The starting design is an antibody Fv, made of a heavy chain (HC) and a light chain (LC) variable domain. Its target is a WYL domain-containing protein from Geomicrobium, possibly just one domain of it. The structures and outcomes described here are computed, not measured, and real binding may differ.

Target: MIGYVLQHSLSSGKPVSIIYEAKDGILSQRRVTVRRMDENTALVWCHYKRAVRTLKIANILSAEKQKEYA

Starting design: VH: EVQLVESGPALVKPTQTLTLTCSFSGFSLSTSDVYPSWIRQPPGKALEWLALILTLGSLKYITYSSSLKTRLTISKDTSKSQVVLTMTNMDPVDTATYYCARLQMREGRIFHDYDLWGRGTLVTVSS VL: QPVLTQPPSASGTPGQRVTISCSGSSSNLGDGGVSWYQQVPGTAPKLLIYGNDKRASGVPDRFSGSKSATSASLAISGLQSEDEADYYCAAADHSKKAGTVFGGGTKLTVL

Here is the predicted structure of the unmutated complex.
Amino acid sequence: MIGYVLQHSLSSGKPVSIIYEAKDGILSQRRVTVRRMDENTALVWCHYKRAVRTLKIANILSAEKQKEYA
Amino acid sequence: EVQLVESGPALVKPTQTLTLTCSFSGFSLSTSDVYPSWIRQPPGKALEWLALILTLGSLKYITYSSSLKTRLTISKDTSKSQVVLTMTNMDPVDTATYYCARLQMREGRIFHDYDLWGRGTLVTVSS
Amino acid sequence: QPVLTQPPSASGTPGQRVTISCSGSSSNLGDGGVSWYQQVPGTAPKLLIYGNDKRASGVPDRFSGSKSATSASLAISGLQSEDEADYYCAAADHSKKAGTVFGGGTKLTVL
Repeated sequence: MIGYVLQHSLSSGKPVSIIYEAKDGILSQRRVTVRRMDENTALVWCHYKRAVRTLKIANILSAEKQKEYA
Repeated sequence: EVQLVESGPALVKPTQTLTLTCSFSGFSLSTSDVYPSWIRQPPGKALEWLALILTLGSLKYITYSSSLKTRLTISKDTSKSQVVLTMTNMDPVDTATYYCARLQMREGRIFHDYDLWGRGTLVTVSS
Repeated sequence: QPVLTQPPSASGTPGQRVTISCSGSSSNLGDGGVSWYQQVPGTAPKLLIYGNDKRASGVPDRFSGSKSATSASLAISGLQSEDEADYYCAAADHSKKAGTVFGGGTKLTVL
């Protein structure tokens, strides 16, 4: 499920929303676009932070595609 | 006032499915970053965490105690201000007081700080 | 076997300072911090301390918390008879994302 959403972001270039757990246990909702990924990590553009980050895929607790037109 | 109230049967027979409801009042489940949880306590024994439903925006994450995960289901009905726990295949060792509790985000963090608890409901599993 | 270990009991006399320990691994006592709960028999637990050393709203400042890499402590100064209760520590369950683990509890007796 999560892997499918991340792969969709990678192939389409569209942002997705995730819940991510940082190493200190902090949970946050992030809007990211996946630029690269392997089996364990994803290189993403973090839209709020306007920065590239490497995330552990195991620490992505939830992922959802961008909503189309409101 | 802000409060949580557990409701459900006081007595269940072995093998039956337990359904517990936690009703929230004084705040909205749809507009608050509130993370409902269930914790139980067998008579004279320690607290045991059971389940958490975490909702952040439209995203949802549910997690369960590893030893009980095949028997537990947690769900949230924001329109009714309720959270429901279902536990299948009840056994006398599951006799406990069941609490619902609130976990809130503080400064973007979770500190495992359940700041609001219901009074608990005793569930006895006996034939 | 609880992941967080507490002494099963503690005692003190009114006016004294009492400490209750909570031992775990460095992974359980990580940056998520330790919280502490008071439970008077027959009632629900009440939050005392979160984030290792931050008091919850309405908690007297005679309750304090501290943490090292593998241990946390709750201290109660100026012990009063109403402090007789069970005390639990809690922290992140690192085997479960966002999960909580509780210590085994400490029964505090005021003599």

Numbering runs sequentially along each chain, with no antibody scheme. The design sits mostly against the target's strands. In CDR-H2, HC Leu54, Leu56 and Leu59 gather around target Ile19, HC Ser58 and Lys60 hydrogen-bond to target Glu64 and Ser62, and HC Tyr61 rests on target Leu61. In CDR-H3, HC Arg109 and Ile110 lie against target Ile26 and Leu27. From CDR-L3, LC Lys97 reaches target Asn59 and Leu61.

Each round tests one swap against the baseline, the best design so far.

Does LC Lys97Pro retain, exceed or fall short of the baseline's predicted binding?

Result: It falls short. The lysine hydrogen-bonds to target Asn59 and lies against Leu61, while the proline variant cannot be placed with confidence. Proline has no hydrogen-bond donor and restricts the backbone, and either could matter here.

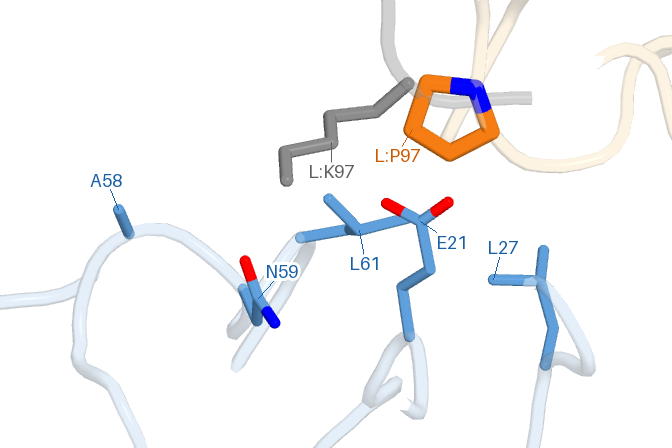
LC Lys97Pro near target Glu21, Leu27, Ala58, Asn59 and Leu61, with the old side chain gray, the new one orange and target residues blue. Throughout, dashed lines are the polar contacts of just the one model drawn; the description keeps to bonds found in a majority of the models.

Is HC Leu56Tyr a predicted upgrade?

Result: No, a downgrade. Both side chains touch target Ile19 and Gln29, so the contacts do not explain the loss. A compact aliphatic group may simply fit better than a long aromatic one.

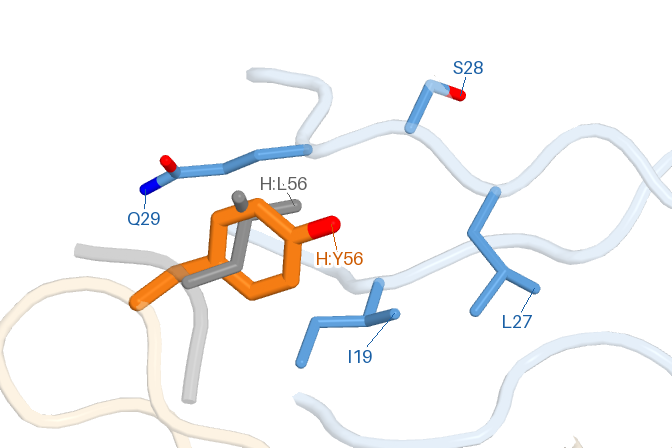
HC Leu56Tyr with target Ile19, Leu27, Ser28 and Gln29.

Imagine the baseline with only LC Gly99Ser changed. How would its predicted affinity compare?

Result: Higher, and this becomes the baseline. Neither residue at this CDR-L3 position keeps a steady contact with the target, but new contacts appear elsewhere. LC Asp31 forms a salt bridge with target Lys23, LC His94 meets target Asp24, and the LC Ala98 backbone hydrogen-bonds to target Glu21. Serine is less flexible than glycine and may settle the loop in a useful shape.

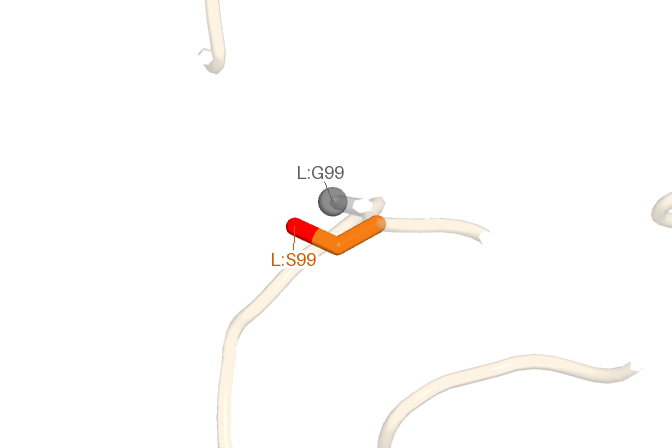
LC Gly99Ser, with no target residue close enough to draw.

Does HC Leu59His weaken or strengthen the modelled association?

Result: It weakens it. Leucine nestles among target Ser17, Ile18, Ile19, Gln29, Ser62, Ala63 and Glu64. Histidine instead touches target Met1 and hydrogen-bonds to the Ala63 backbone. HC Leu56 takes over some of the vacated surface, but the hydrogen bonds from HC Ser58 and Lys60 vanish, as does the LC Asp31 salt bridge. A polar ring seems a poor substitute in this greasy niche.

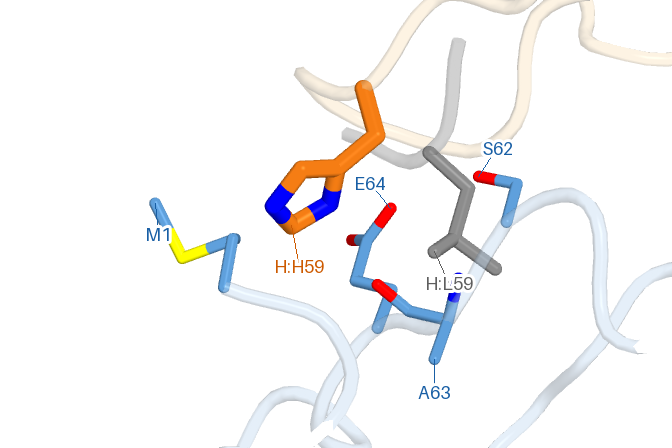
HC Leu59His, with the old binder laid onto the new pose, beside target Met1, Ser62, Ala63 and Glu64.

Is LC Gly33Ser expected to match, beat or trail the baseline's binding?

Result: It beats it, and the serine is carried forward. Glycine at this CDR-L1 position has no steady target contact. Serine only grazes target Asp24, which LC Asp31 stops touching. So small a change in contacts explains little, though a steadier loop is one possibility.

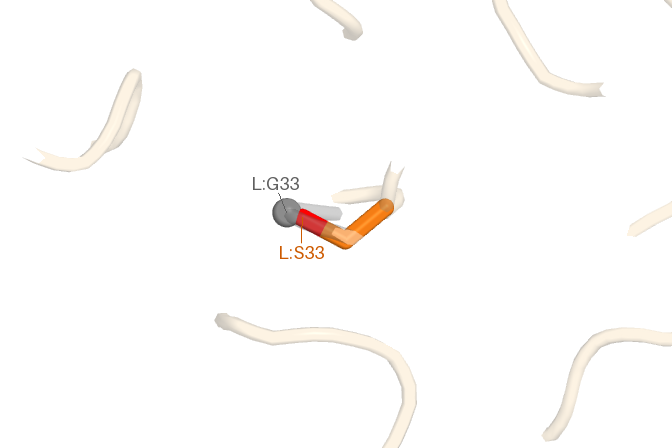
LC Gly33Ser, with no target residue within drawing range.

On this baseline, is LC Lys97Pro a predicted upgrade?

Result: No, a downgrade. Here the lysine hydrogen-bonds to the backbone of target Ala58 and leans on Leu61. Proline keeps the Leu61 contact but loses the bond, suggesting that nonpolar contact alone is not enough.

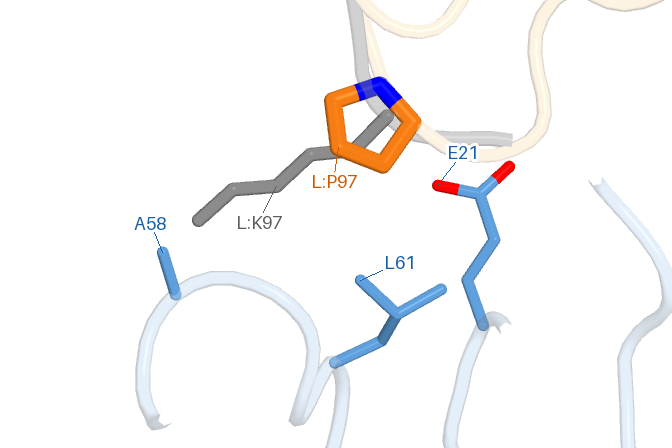
LC Lys97Pro with target Glu21, Ala58 and Leu61.

Suppose the only change is HC Lys60Gln. How would predicted affinity compare?

Result: Roughly unchanged, so the baseline stays. Both residues hydrogen-bond to target Ser62 through their own backbone, which probably explains why the side chain's charge matters little.

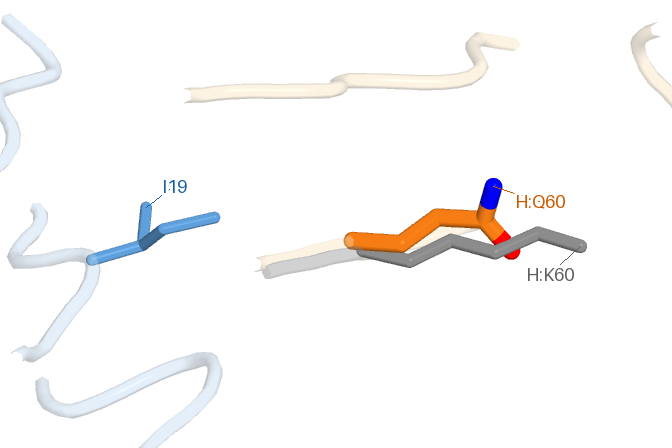
HC Lys60Gln near target Ile19.

Does HC Ile110Val loosen or tighten the modelled association?

Result: Neither, and isoleucine stays. Both residues lie against target Leu27 and pair with it backbone to backbone. Valine is one carbon smaller but similarly branched, a shape suited to strand-like pairing. New contacts from HC Leu54 to target Ile19 and HC Leu56 to target Ser28 bring no clear gain.

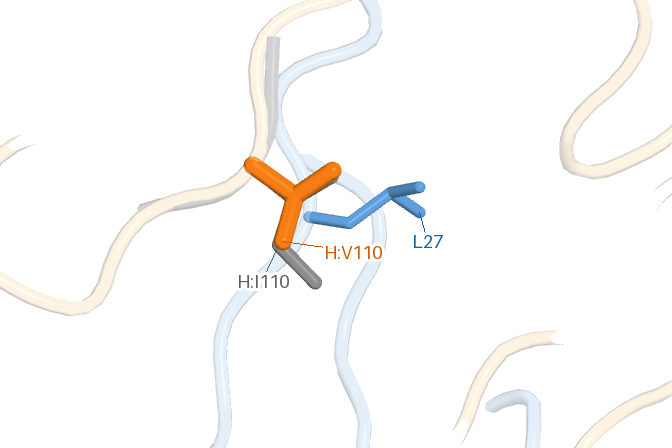
HC Ile110Val beside target Leu27.

Does HC Tyr61Asn retain, exceed or fall short of the baseline's predicted binding?

Result: It falls far short. Like tyrosine, asparagine touches target Leu61, and it even adds a hydrogen bond to that residue's backbone, while LC Lys97 gains contact with target Ala58. These additions apparently cannot replace a broad aromatic face against a hydrophobic side chain.

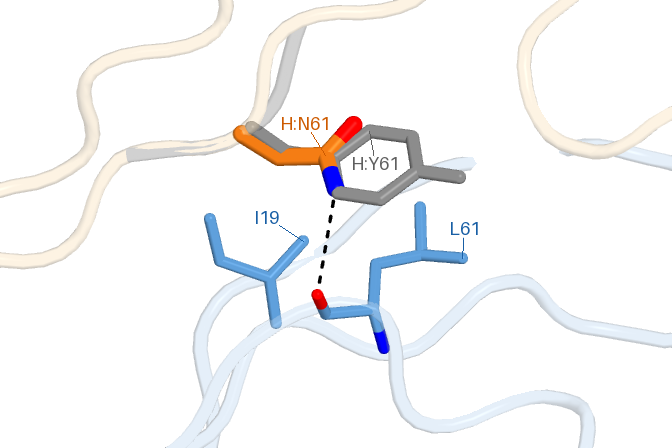
HC Tyr61Asn with target Ile19 and Leu61.

Is LC Asp31Asn an upgrade in the predictions?

Result: No, more of a sidegrade, and it is not kept. In this baseline the aspartate touches target Lys23 without a salt bridge, and asparagine just brushes Lys23 and Asp24. The negative charge seems to contribute little.

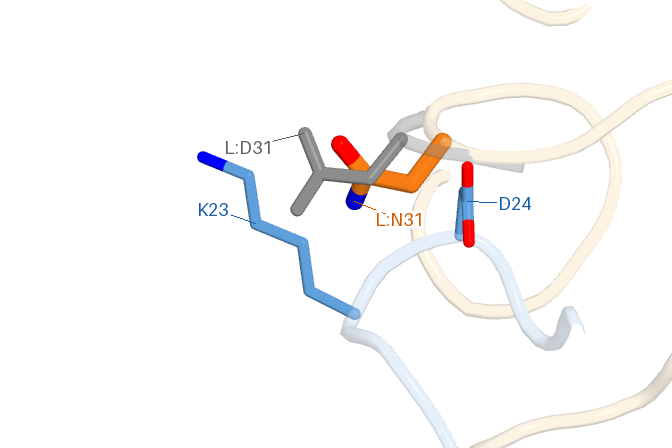
LC Asp31Asn with target Lys23 and Asp24.

Picture the baseline with HC Tyr61Gly. How would its predicted affinity compare?

Result: Far lower. Glycine removes the ring that covers target Leu61, and no reliable pose emerges. Together with the asparagine round, this suggests that the position needs a large side chain, probably an aromatic one.

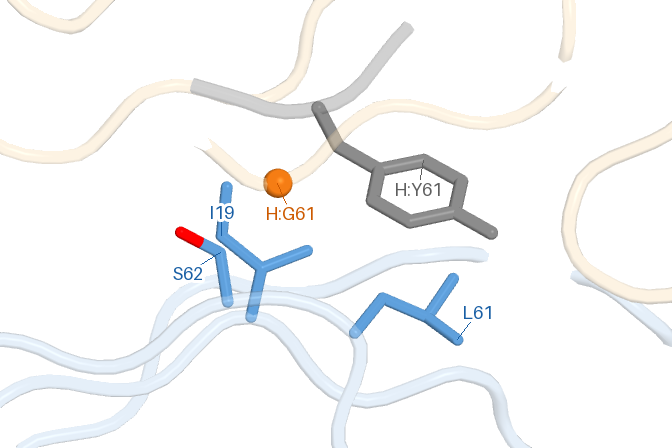
HC Tyr61Gly with target Ile19, Leu61 and Ser62.

Does LC Gly32Tyr weaken or strengthen the modelled association?

Result: It strengthens it and becomes the baseline. Glycine only skims target Asp24, whereas tyrosine lies across Asp24 and Gly25 and hydrogen-bonds to Glu21. Neighbouring LC Ser33 now bonds to target Asp24 through both backbone and side chain. HC Leu54 shifts from target Leu27 to Ile19, and LC His94 and Lys97 lose their bonds to the backbone of target Lys23 and Ala58. The gain plausibly comes from a ring that covers this acidic stretch while offering it a hydroxyl donor.

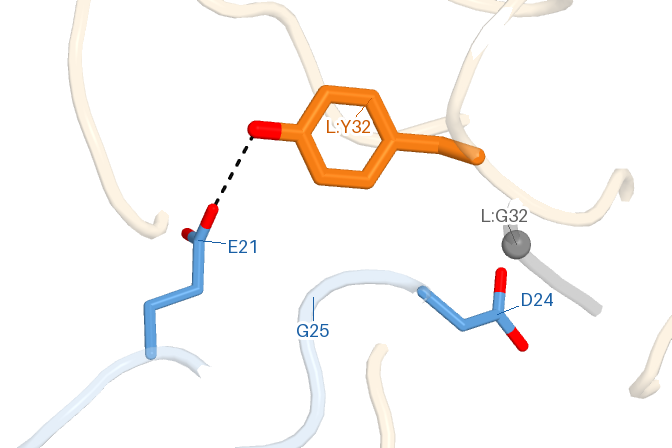
LC Gly32Tyr with target Glu21, Asp24 and Gly25.

With that tyrosine present, does HC Ile110Val match, beat or trail the baseline's predicted binding?

Result: It about matches it, and isoleucine stays. Valine loses the side-chain contact with target Leu27 but preserves the backbone pairing, which may be the more important interaction.

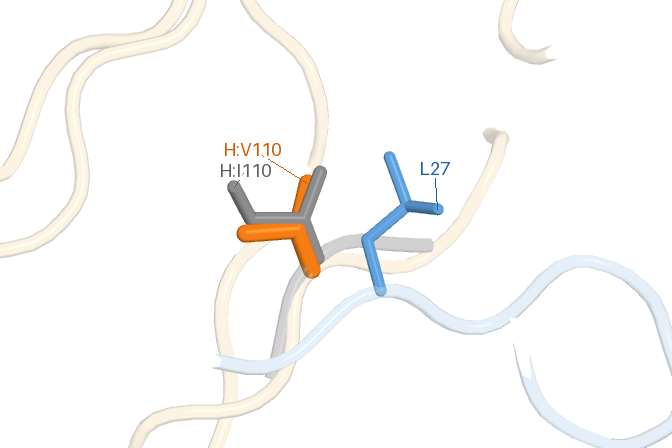
HC Ile110Val next to target Leu27.

Is HC His112Leu a predicted upgrade?

Result: No, a sidegrade, so the baseline holds. Histidine at this CDR-H3 position has no lasting target contact. Leucine reaches target Gly25, while HC Leu54 moves from target Ile19 to Leu27. A glycine offers little surface to bury, which may be why the added contact earns so little.

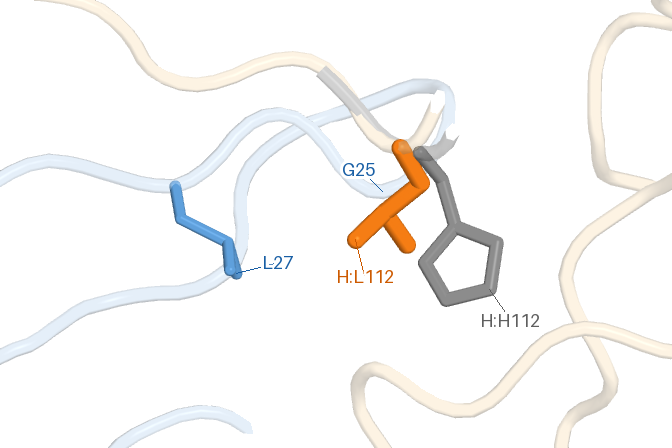
HC His112Leu with target Gly25 and Leu27.

Now imagine HC Lys60Gln on the current baseline. How would predicted affinity compare?

Result: Comparable, and lysine stays. The backbone hydrogen bond to target Ser62 again survives, consistent with a position that works through its main chain.

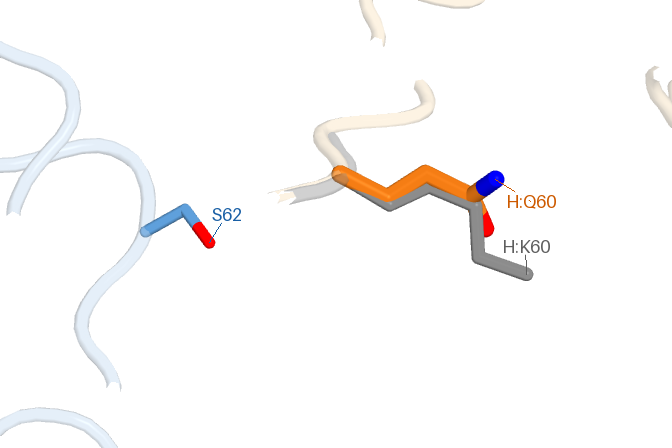
HC Lys60Gln beside target Ser62.

The best design overall carries LC Gly32Tyr + Gly33Ser + Gly99Ser, with the HC unchanged. Its predicted binding is far better than the start's, although confidence in the modelled interface is only moderate.

Final design: VH: EVQLVESGPALVKPTQTLTLTCSFSGFSLSTSDVYPSWIRQPPGKALEWLALILTLGSLKYITYSSSLKTRLTISKDTSKSQVVLTMTNMDPVDTATYYCARLQMREGRIFHDYDLWGRGTLVTVSS VL: QPVLTQPPSASGTPGQRVTISCSGSSSNLGDYSVSWYQQVPGTAPKLLIYGNDKRASGVPDRFSGSKSATSASLAISGLQSEDEADYYCAAADHSKKASTVFGGGTKLTVL

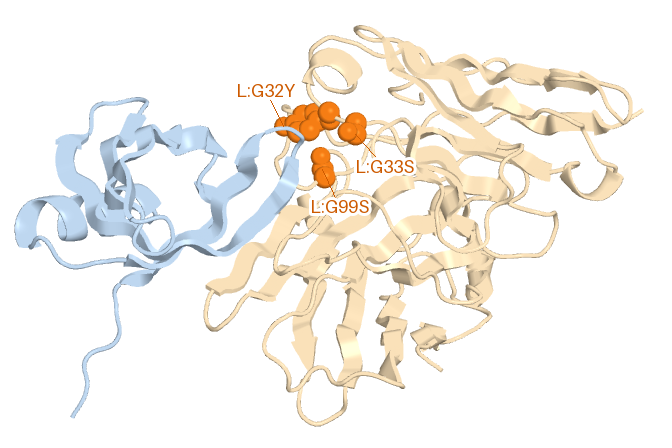
The final complex, with the target pale blue, the binder pale orange and side chains that differ from the start as orange spheres.

Against this target, the predictions favor a hydrophobic core on the strands: leucines at HC 56 and 59 around target Ile19, and tyrosine at HC 61 over target Leu61. Backbone hydrogen bonds from HC 60 to target Ser62 and HC 110 to target Leu27 flank this core, and both positions tolerate the conservative swaps tried.

On the LC, they favor a long hydrogen-bond donor at 97, where lysine finally forms a salt bridge with target Glu21, bonds to Asn59 and rests on Leu61. Tyrosine at LC 32 and serine at LC 33 supply donors to target Glu21 and Asp24, and serine at LC 99 seems to help indirectly. They argue against proline at LC 97, tyrosine at HC 56, histidine at HC 59 and, most strongly, a small side chain at HC 61.